Trying substitutions on a nanobody against a head-tail adaptor

The target was a head-tail adaptor from Actinomycetes, possibly a single domain of it.

Target sequence: MRRGITHRLIETATVERSVSTPDGAGGWTQTWQQVGTEPARLSQPHPAEQTTADRSEAQVSHDVYLQPDADVRRGDRLSLRGLVLEVAAVVEPSVPIYRKASCTSTQP

Starting nanobody, numbered sequentially along the chain: DVQLVESGGGLVQPGGSLRLSCAASESHVGEFYTAWYRQGPGEQRELVAVIMQLHNGKYADSVKGRFTISRDNAKNMVYLLMSNLRPEDTAVYYCNRASTEPWGQGTQVTVSS

The predicted pose of the binder on its target:
Amino acid sequence: MRRGITHRLIETATVERSVSTPDGAGGWTQTWQQVGTEPARLSQPHPAEQTTADRSEAQVSHDVYLQPDADVRRGDRLSLRGLVLEVAAVVEPSVPIYRKASCTSTQP
Amino acid sequence: DVQLVESGGGLVQPGGSLRLSCAASESHVGEFYTAWYRQGPGEQRELVAVIMQLHNGKYADSVKGRFTISRDNAKNMVYLLMSNLRPEDTAVYYCNRASTEPWGQGTQVTVSS
């Protein structure tokens, strides 16, 4: 863990992923399973860009900073600070000293 | 992406055994969900066995009672012990922490007399 990013990743995110499991009847089903935990830092929330679709809920955007080798993927759920964050994109900077997950949540 | 590496495949006679290994370059490979899949010639990739954080393995019906998934956290390894192998178990075997891309190179298992 790099020194400059380590002291900034003071929280722990639980990582869940929708994965295939046996359904007990010879077929498959998708379930949310924990695939890991990651040191993390949640950035300040900001309003998500609105689409032209139906607006039934407020959306909030969060950036989650992670170690450069964190196994976090688009579609994952990150849980920290009592929030469940849906990962919309994962970004690596050109100098690989961190990884950033762009996430959304539903909050008032 | 996380790189998982499969190994331990080979040629074996029907009724024989093999142990496949799944290794990662980072810690925690075996503490959380890890799955073994296989893909036979001309077939879709299919789930064979899974191991989850708090439970023993779960298996596809076609391998239940013959295959055992396990982990060794000290070595960051997940294993698939295959017993009583049949010709229909011939496939490339993959391990993954997802149900989709990316896939490793896999390890070939060939069951032939």

Every structure and change in binding described here was computed, and none was measured.

Following the first trial's substitutions, tyrosine in place of Phe32 and methionine in place of Val50, the nanobody was predicted to bind far more weakly. Phe32, in CDR1, had rested on the target strand from Gln34 to Thr37, while Val50, in CDR2, had grazed the target's Ser20 and Pro22. Either the added hydroxyl or the longer side chain may have fitted poorly, but the variant had no reliable pose to show which. The starting design remained the parent sequence.

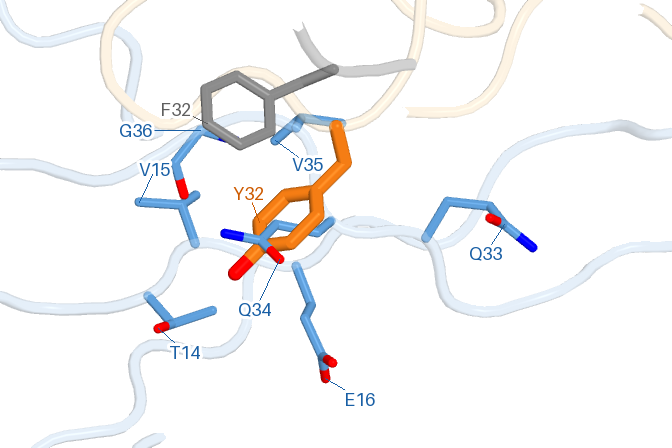
Tyrosine in place of Phe32, overlaid on the parent pose near target Gln33 to Gly36, with the old side chain gray, the new one orange and target residues blue. Throughout, dashed lines are the polar contacts of just the one model drawn; only those that persist from model to model count as bonds in the text.

The second trial examined methionine in place of Tyr59 and histidine in place of Ala98, and the result was a predicted gain. Ala98, in CDR3, had hardly reached the target, whereas histidine lay against the target's Arg73 and hydrogen-bonded to it. Neutral histidine can both stack with arginine and accept a hydrogen bond, which plausibly helped, although the two substitutions were not separated. Position 59, in CDR2, merely traded a faint contact with the target's Pro22 for one with Trp28. Elsewhere, the nanobody's Tyr33 and Met52 settled against target Thr21, and its Ser99 lost hydrogen bonds to target Ser20. Both substitutions entered the parent sequence.

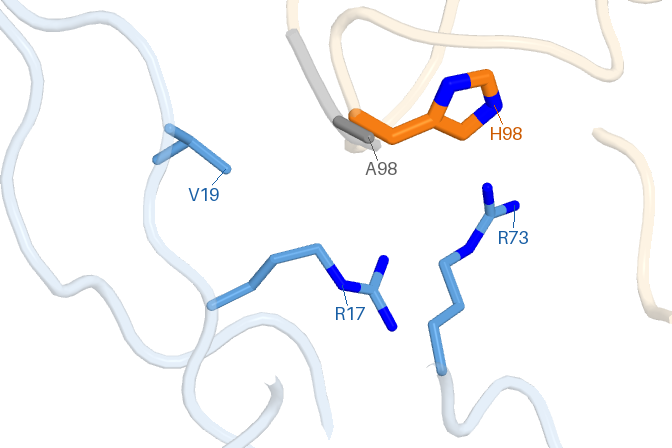
Histidine in place of Ala98, with target Arg17, Val19 and Arg73.

With serine in place of Met52 and leucine in place of Arg97, the third variant was expected to bind much less tightly, and no dependable pose emerged. Met52, in CDR2, had covered the target's Thr21. Arg97, in CDR3, had formed a salt bridge with target Asp71, leaned on Val35 and hydrogen-bonded to its backbone, and used its own backbone to bond to Arg17. Serine offered less packing surface, and leucine could supply neither charge nor side-chain hydrogen bonds. Neither was kept.

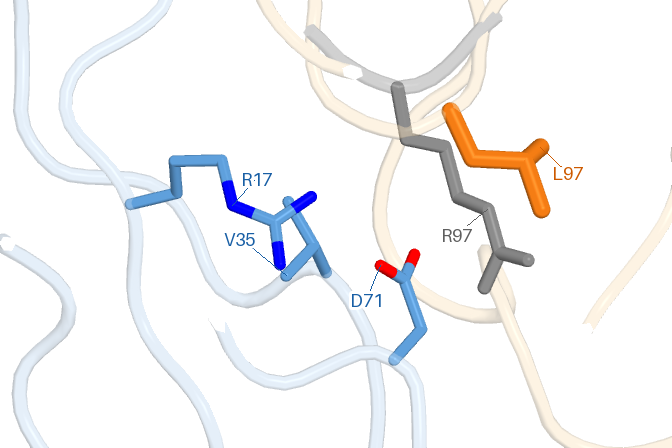
Leucine in place of Arg97, overlaid on the parent pose with target Arg17, Val35 and Asp71.

In the fourth trial, serine in place of Phe32 and tyrosine in place of Met59 made predicted binding far worse, leaving the pose uncertain. Tyrosine had already been accommodated at 59 in the starting design, so suspicion fell on serine, which was probably too small to cover the target's Gln34, Val35 and Gly36. The parent sequence stood.

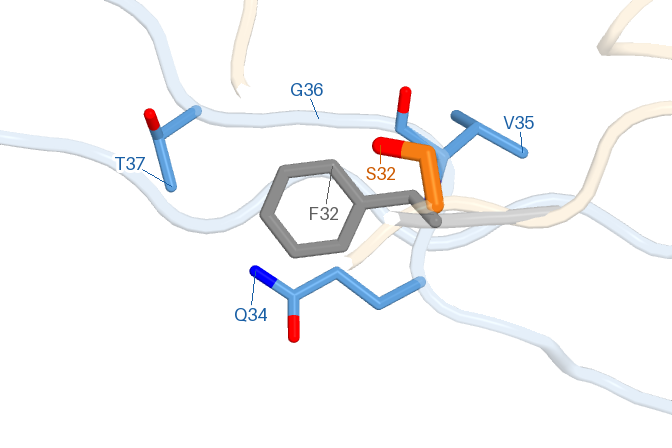
Serine in place of Phe32, overlaid on the parent pose with target Gln34 to Thr37.

Following arginine in place of Phe32 and threonine in place of Gly57, the fifth variant bound more weakly in the prediction. Arg32 still lay against the target's Gln34 and Val35 but no longer covered Gly36, suggesting that a long, flexible side chain only partly replaced the ring. Position 57, in CDR2, had no consistent contact before or after. The nanobody's His28 and Gln53 gained hydrogen bonds, while Tyr33, Val50 and Arg97 each lost some contact. The pair was dropped.

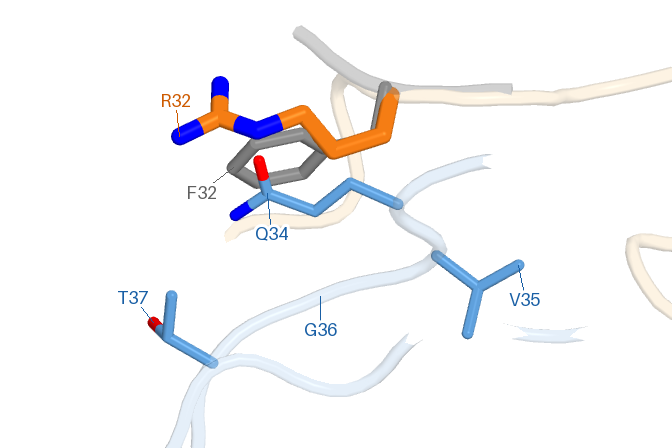
Arginine in place of Phe32, with target Gln34 to Thr37.

The sixth trial tested methionine in place of Gln53 and valine in place of Glu101, and the result was a large predicted loss, with no trustworthy pose. Gln53, in CDR2, had only brushed the target's Gln34, and Glu101, in CDR3, had bonded to target Arg73 through its backbone, which valine also has. These contacts did not explain so large a loss, and the parent sequence stayed.

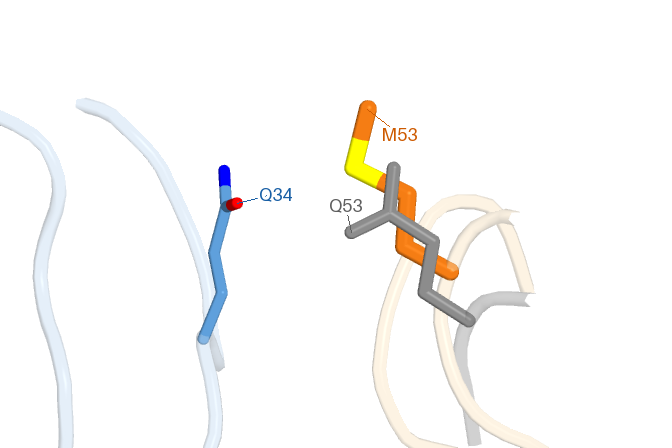
Methionine in place of Gln53, with target Gln34.

With arginine in place of Phe32 and alanine in place of Tyr33, the seventh variant was expected to bind far less tightly and was set aside. Tyr33, in CDR1, had touched the target's Val19, Ser20, Thr21 and Gln33, hydrogen-bonded to the backbone of Ser20, and paired backbone to backbone with Gln34. Arg32 had allowed a pose in the fifth trial, but none was convincing here, which pointed toward the loss of the tyrosine ring and hydroxyl.

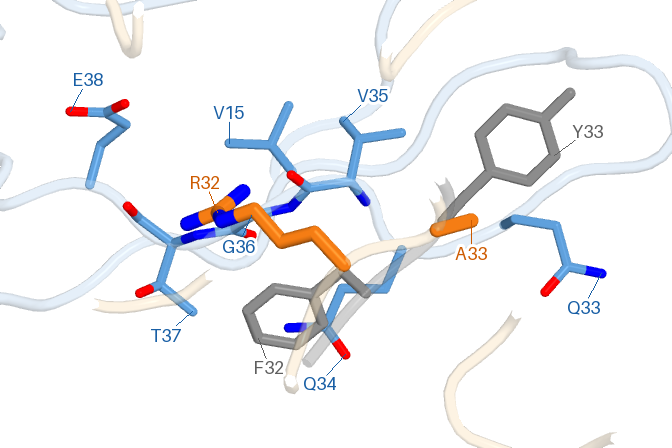
Arginine in place of Phe32 and alanine in place of Tyr33, overlaid on the parent pose near target Gln33 to Glu38.

In the eighth trial, glycine in place of Met52 and threonine in place of Lys58 made modelled binding much worse and the pose unreliable. These CDR2 residues had rested on the target's Thr21 and Pro22, respectively. Shortening both probably uncovered that stretch of strand, and glycine may also have loosened the loop. Neither was carried forward.

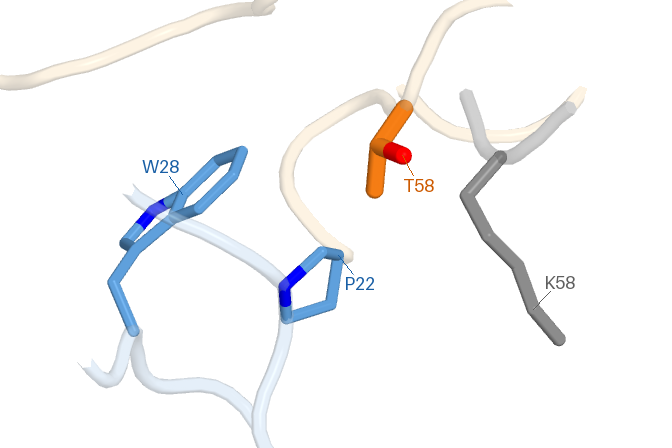
Threonine in place of Lys58, with target Pro22 and Trp28.

Following aspartate in place of Glu26 and isoleucine in place of Tyr33, the ninth variant was predicted to bind far more weakly, with no settled pose. Glu26, in CDR1, had sat near the target's negatively charged Glu38 and Asp69, and aspartate preserved that like charge. Isoleucine, although hydrophobic, lacked tyrosine's flat ring and its means of bonding to target Ser20, making it the likelier cause. The parent sequence was unchanged.

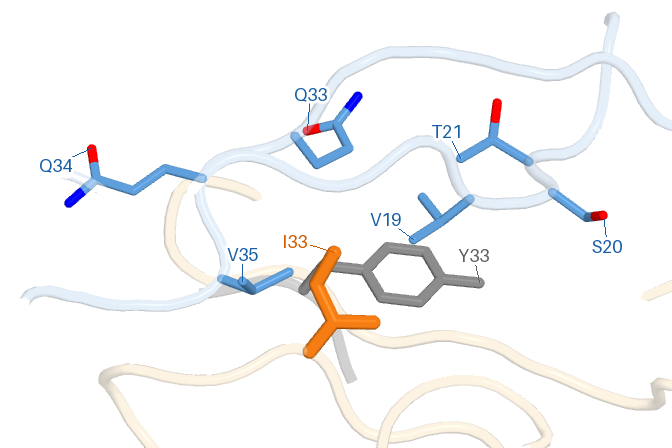
Isoleucine in place of Tyr33, with target Val19 to Thr21 and Gln33 to Val35.

The tenth trial examined phenylalanine in place of Met52 and glycine in place of Met59, and predicted binding improved on the parent sequence. Where methionine had covered only the target's Thr21, Phe52 also reached Pro22 and Gln33. Aromatic rings sit well against proline, and this broader packing was a plausible source of the gain. Position 59 remained in only marginal contact with target Trp28, though an effect of glycine on the backbone could not be excluded. Both substitutions were carried forward.

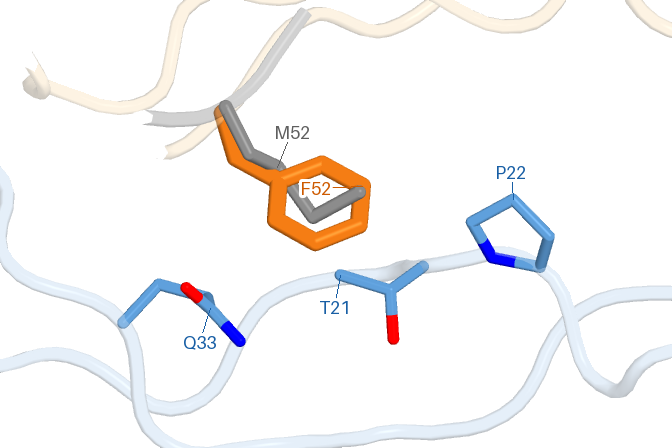
Phenylalanine in place of Met52, with target Thr21, Pro22 and Gln33.

With arginine in place of Phe32 and lysine in place of Arg97, the eleventh variant was expected to bind less tightly. In the current parent sequence, Arg97 bonded through its backbone to the target's Arg17 and leaned on Val35. Lysine kept those contacts and added a salt bridge to Asp71 and a hydrogen bond to the Val35 backbone. Arg32, however, only skimmed the target's Gln34 to Thr37, and that lost packing seemed to outweigh anything lysine offered. Both were discarded.

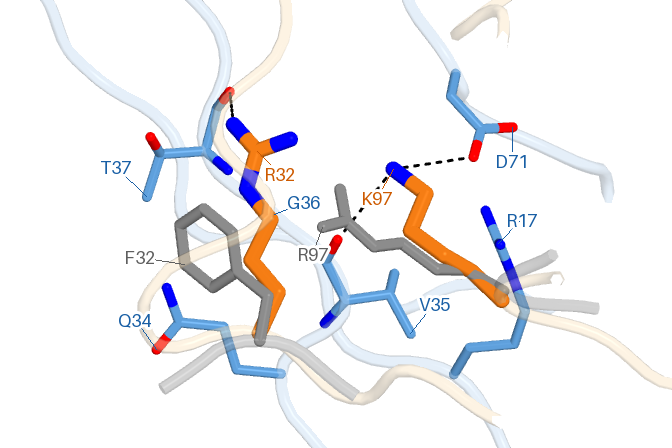
Arginine in place of Phe32 and lysine in place of Arg97, with target Arg17, Gln34 to Thr37 and Asp71.

In the twelfth trial, arginine in place of Tyr33 and aspartate in place of His98 made predicted binding far worse. Aspartate might in principle have paired with the target's Arg73, but there was no credible pose to support that. The pair removed both the ring lying on Arg73 and the ring spanning target Val19 to Thr21 and Gln33. The parent sequence kept them.

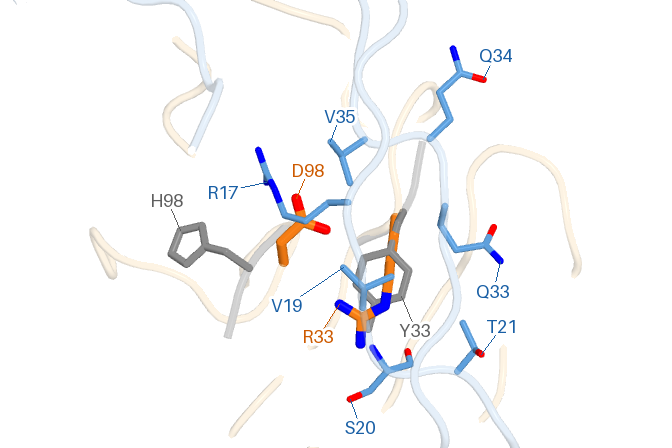
Arginine in place of Tyr33 and aspartate in place of His98, overlaid on the parent pose near target Arg17, Val19 to Thr21 and Gln33 to Val35.

Following asparagine in place of Val50 and serine in place of Phe52, the thirteenth variant was computed to bind much more weakly and could not be placed with confidence. Val50 had nestled against the target's Pro22 and Trp28, with Phe52 also on Pro22. Small polar side chains presumably suited this hydrophobic patch poorly, and neither was retained.

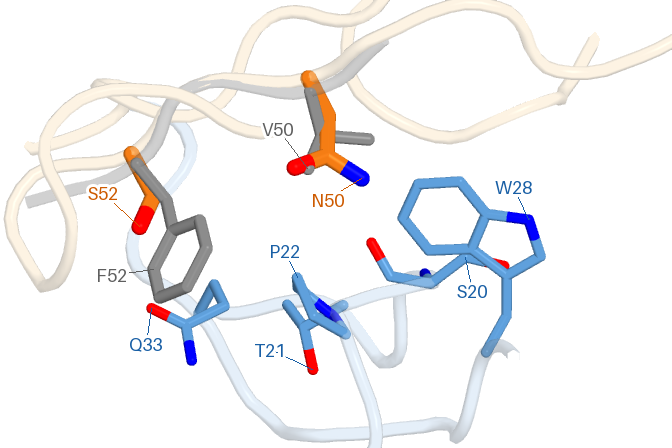
Asparagine in place of Val50 and serine in place of Phe52, overlaid on the parent pose with target Ser20 to Pro22, Trp28 and Gln33.

The fourteenth trial tested leucine in place of Val50 and glutamine in place of Lys58, giving a large predicted loss and an uncertain pose. Both original residues had touched the target's Pro22. Leucine preserved hydrophobicity, so its shape may have mattered, or glutamine may have replaced lysine's long carbon chain poorly. The parent sequence stood.

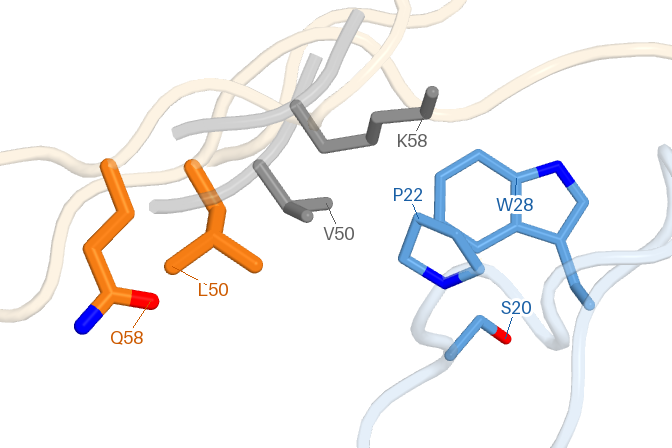
Leucine in place of Val50 and glutamine in place of Lys58, with target Ser20, Pro22 and Trp28.

With aspartate in place of Phe32 and isoleucine in place of Thr100, the fifteenth variant was expected to bind far less tightly, and it lacked a reliable pose. Thr100, in CDR3, had scarcely met the target's Arg73. The likelier problem was a short, charged side chain where a ring had covered target Gln34 to Thr37. The pair was dropped.

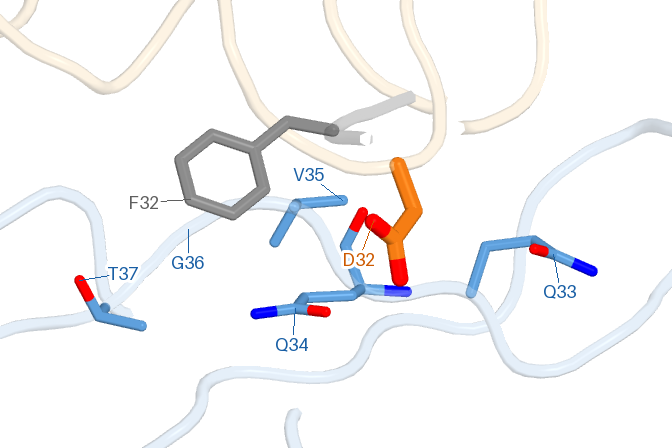
Aspartate in place of Phe32, overlaid on the parent pose with target Gln33 to Thr37.

In the sixteenth trial, glutamine in place of Phe32 and phenylalanine in place of Arg97 made modelled binding much worse, with no convincing pose. Both positions had leaned on the target's Val35. Glutamine offered less flat surface, while phenylalanine may have been ill suited to the polar surroundings of target Arg17 and Asp71. Neither was kept.

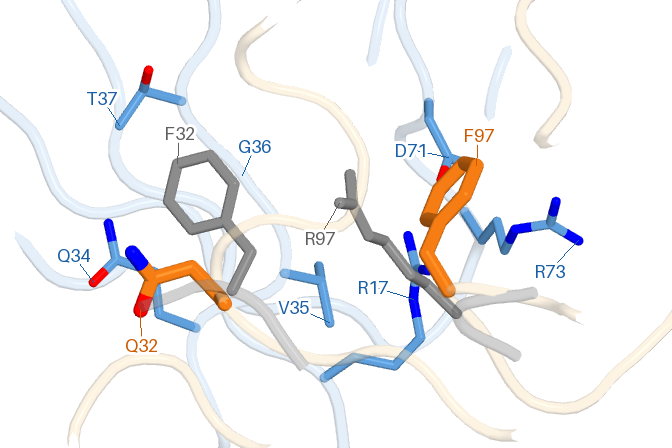
Glutamine in place of Phe32 and phenylalanine in place of Arg97, overlaid on the parent pose with target Arg17, Gln34 to Thr37, Asp71 and Arg73.

Following leucine in place of Gly59 and serine in place of Arg97, the seventeenth variant was predicted to bind far more weakly, its pose unresolved. Position 59, at the fringe near target Trp28, had previously held bulky residues. That made serine the stronger suspect, as it probably could not reach across target Val35. The parent sequence stayed.

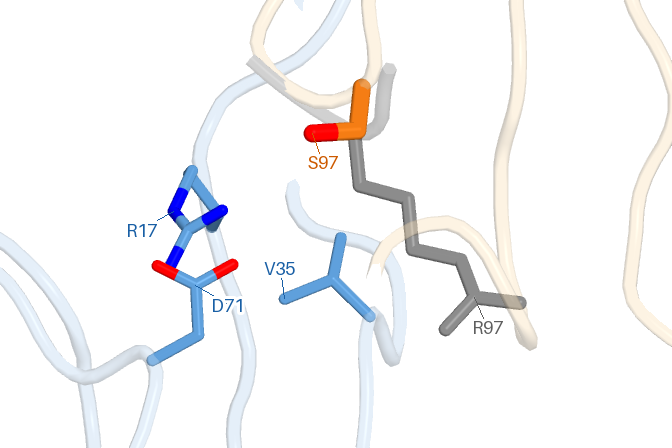
Serine in place of Arg97, with target Arg17, Val35 and Asp71.

The eighteenth trial examined tryptophan in place of Phe32 and asparagine in place of Arg97, and the result was a predicted loss. Trp32 covered the target's Gln34 to Gly36 but missed Thr37. Asn97 gained hydrogen bonds to target Arg17 and Asp71 but gave up Val35. Meanwhile, the nanobody's Tyr33 lost its packing on Gln33 and its backbone pairing with Gln34, and Glu101 lost its bond to Arg73. The new residues apparently disturbed the surrounding fit, and both were discarded.

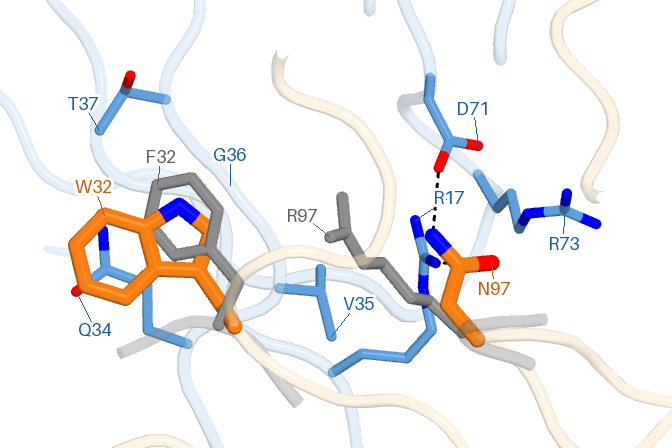
Tryptophan in place of Phe32 and asparagine in place of Arg97, with target Arg17, Gln34 to Thr37, Asp71 and Arg73.

With glutamate in place of Tyr33 and phenylalanine in place of Pro102, the nineteenth variant was expected to bind much less tightly and had no dependable pose. Glutamate put a charge where the ring had lain against target Val19 and its neighbors. Pro102, in CDR3, had only grazed target Arg73, although replacing it could have altered the loop's shape. Neither was adopted.

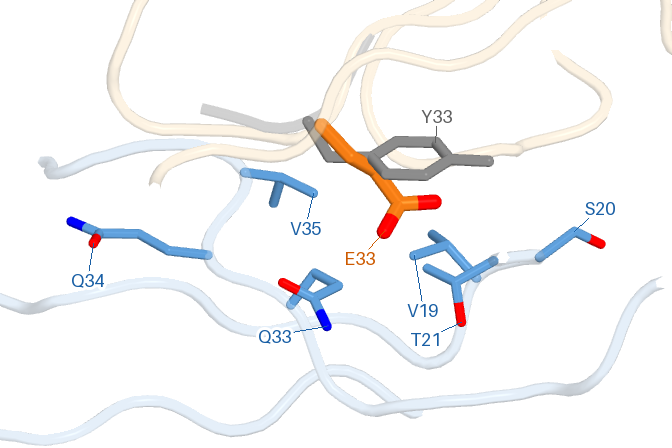
Glutamate in place of Tyr33, overlaid on the parent pose with target Val19 to Thr21 and Gln33 to Val35.

The best design was the one from the tenth trial, differing from the start by Phe52, Gly59 and His98. It was predicted to bind far better than the starting nanobody, with moderate confidence in its interface.

Final sequence: DVQLVESGGGLVQPGGSLRLSCAASESHVGEFYTAWYRQGPGEQRELVAVIFQLHNGKGADSVKGRFTISRDNAKNMVYLLMSNLRPEDTAVYYCNRHSTEPWGQGTQVTVSS

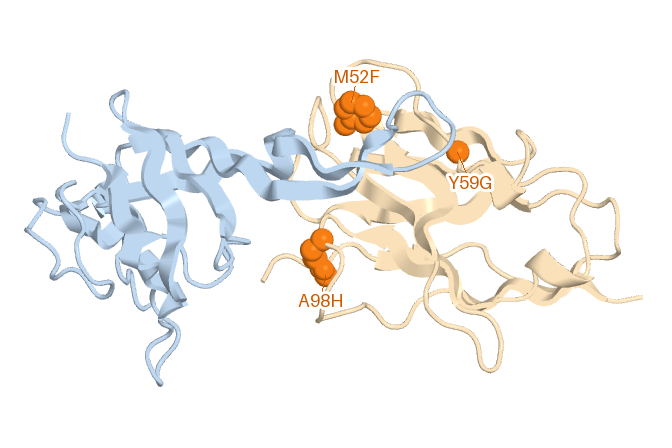
The final complex, with the target pale blue, the nanobody pale orange and side chains differing from the start as orange spheres.

Because substitutions always came in pairs, the preferences at individual positions remained inferences. The predictions favored rings laid across the target's strands: the nanobody's Phe32 over Gln34 to Thr37, Tyr33 over Val19 to Thr21 and Gln33 with its hydrogen bonds intact, and Phe52 over Thr21, Pro22 and Gln33. Around the target's Pro22 and Trp28, they favored compact, hydrophobic Val50, with the long side chain of Lys58 on the proline. In CDR3, they favored His98 against target Arg73 and a long, positively charged residue at 97, next to target Val35 and Asp71.

The predictions argued against small or charged replacements for the CDR1 rings, very small residues at 52, larger or polar ones at 50, and hydrophobic or very short ones at 97. Even other aromatics at 32 appeared only in variants predicted to bind worse, and extra hydrogen bonds did not rescue variants that gave up packing on the strands.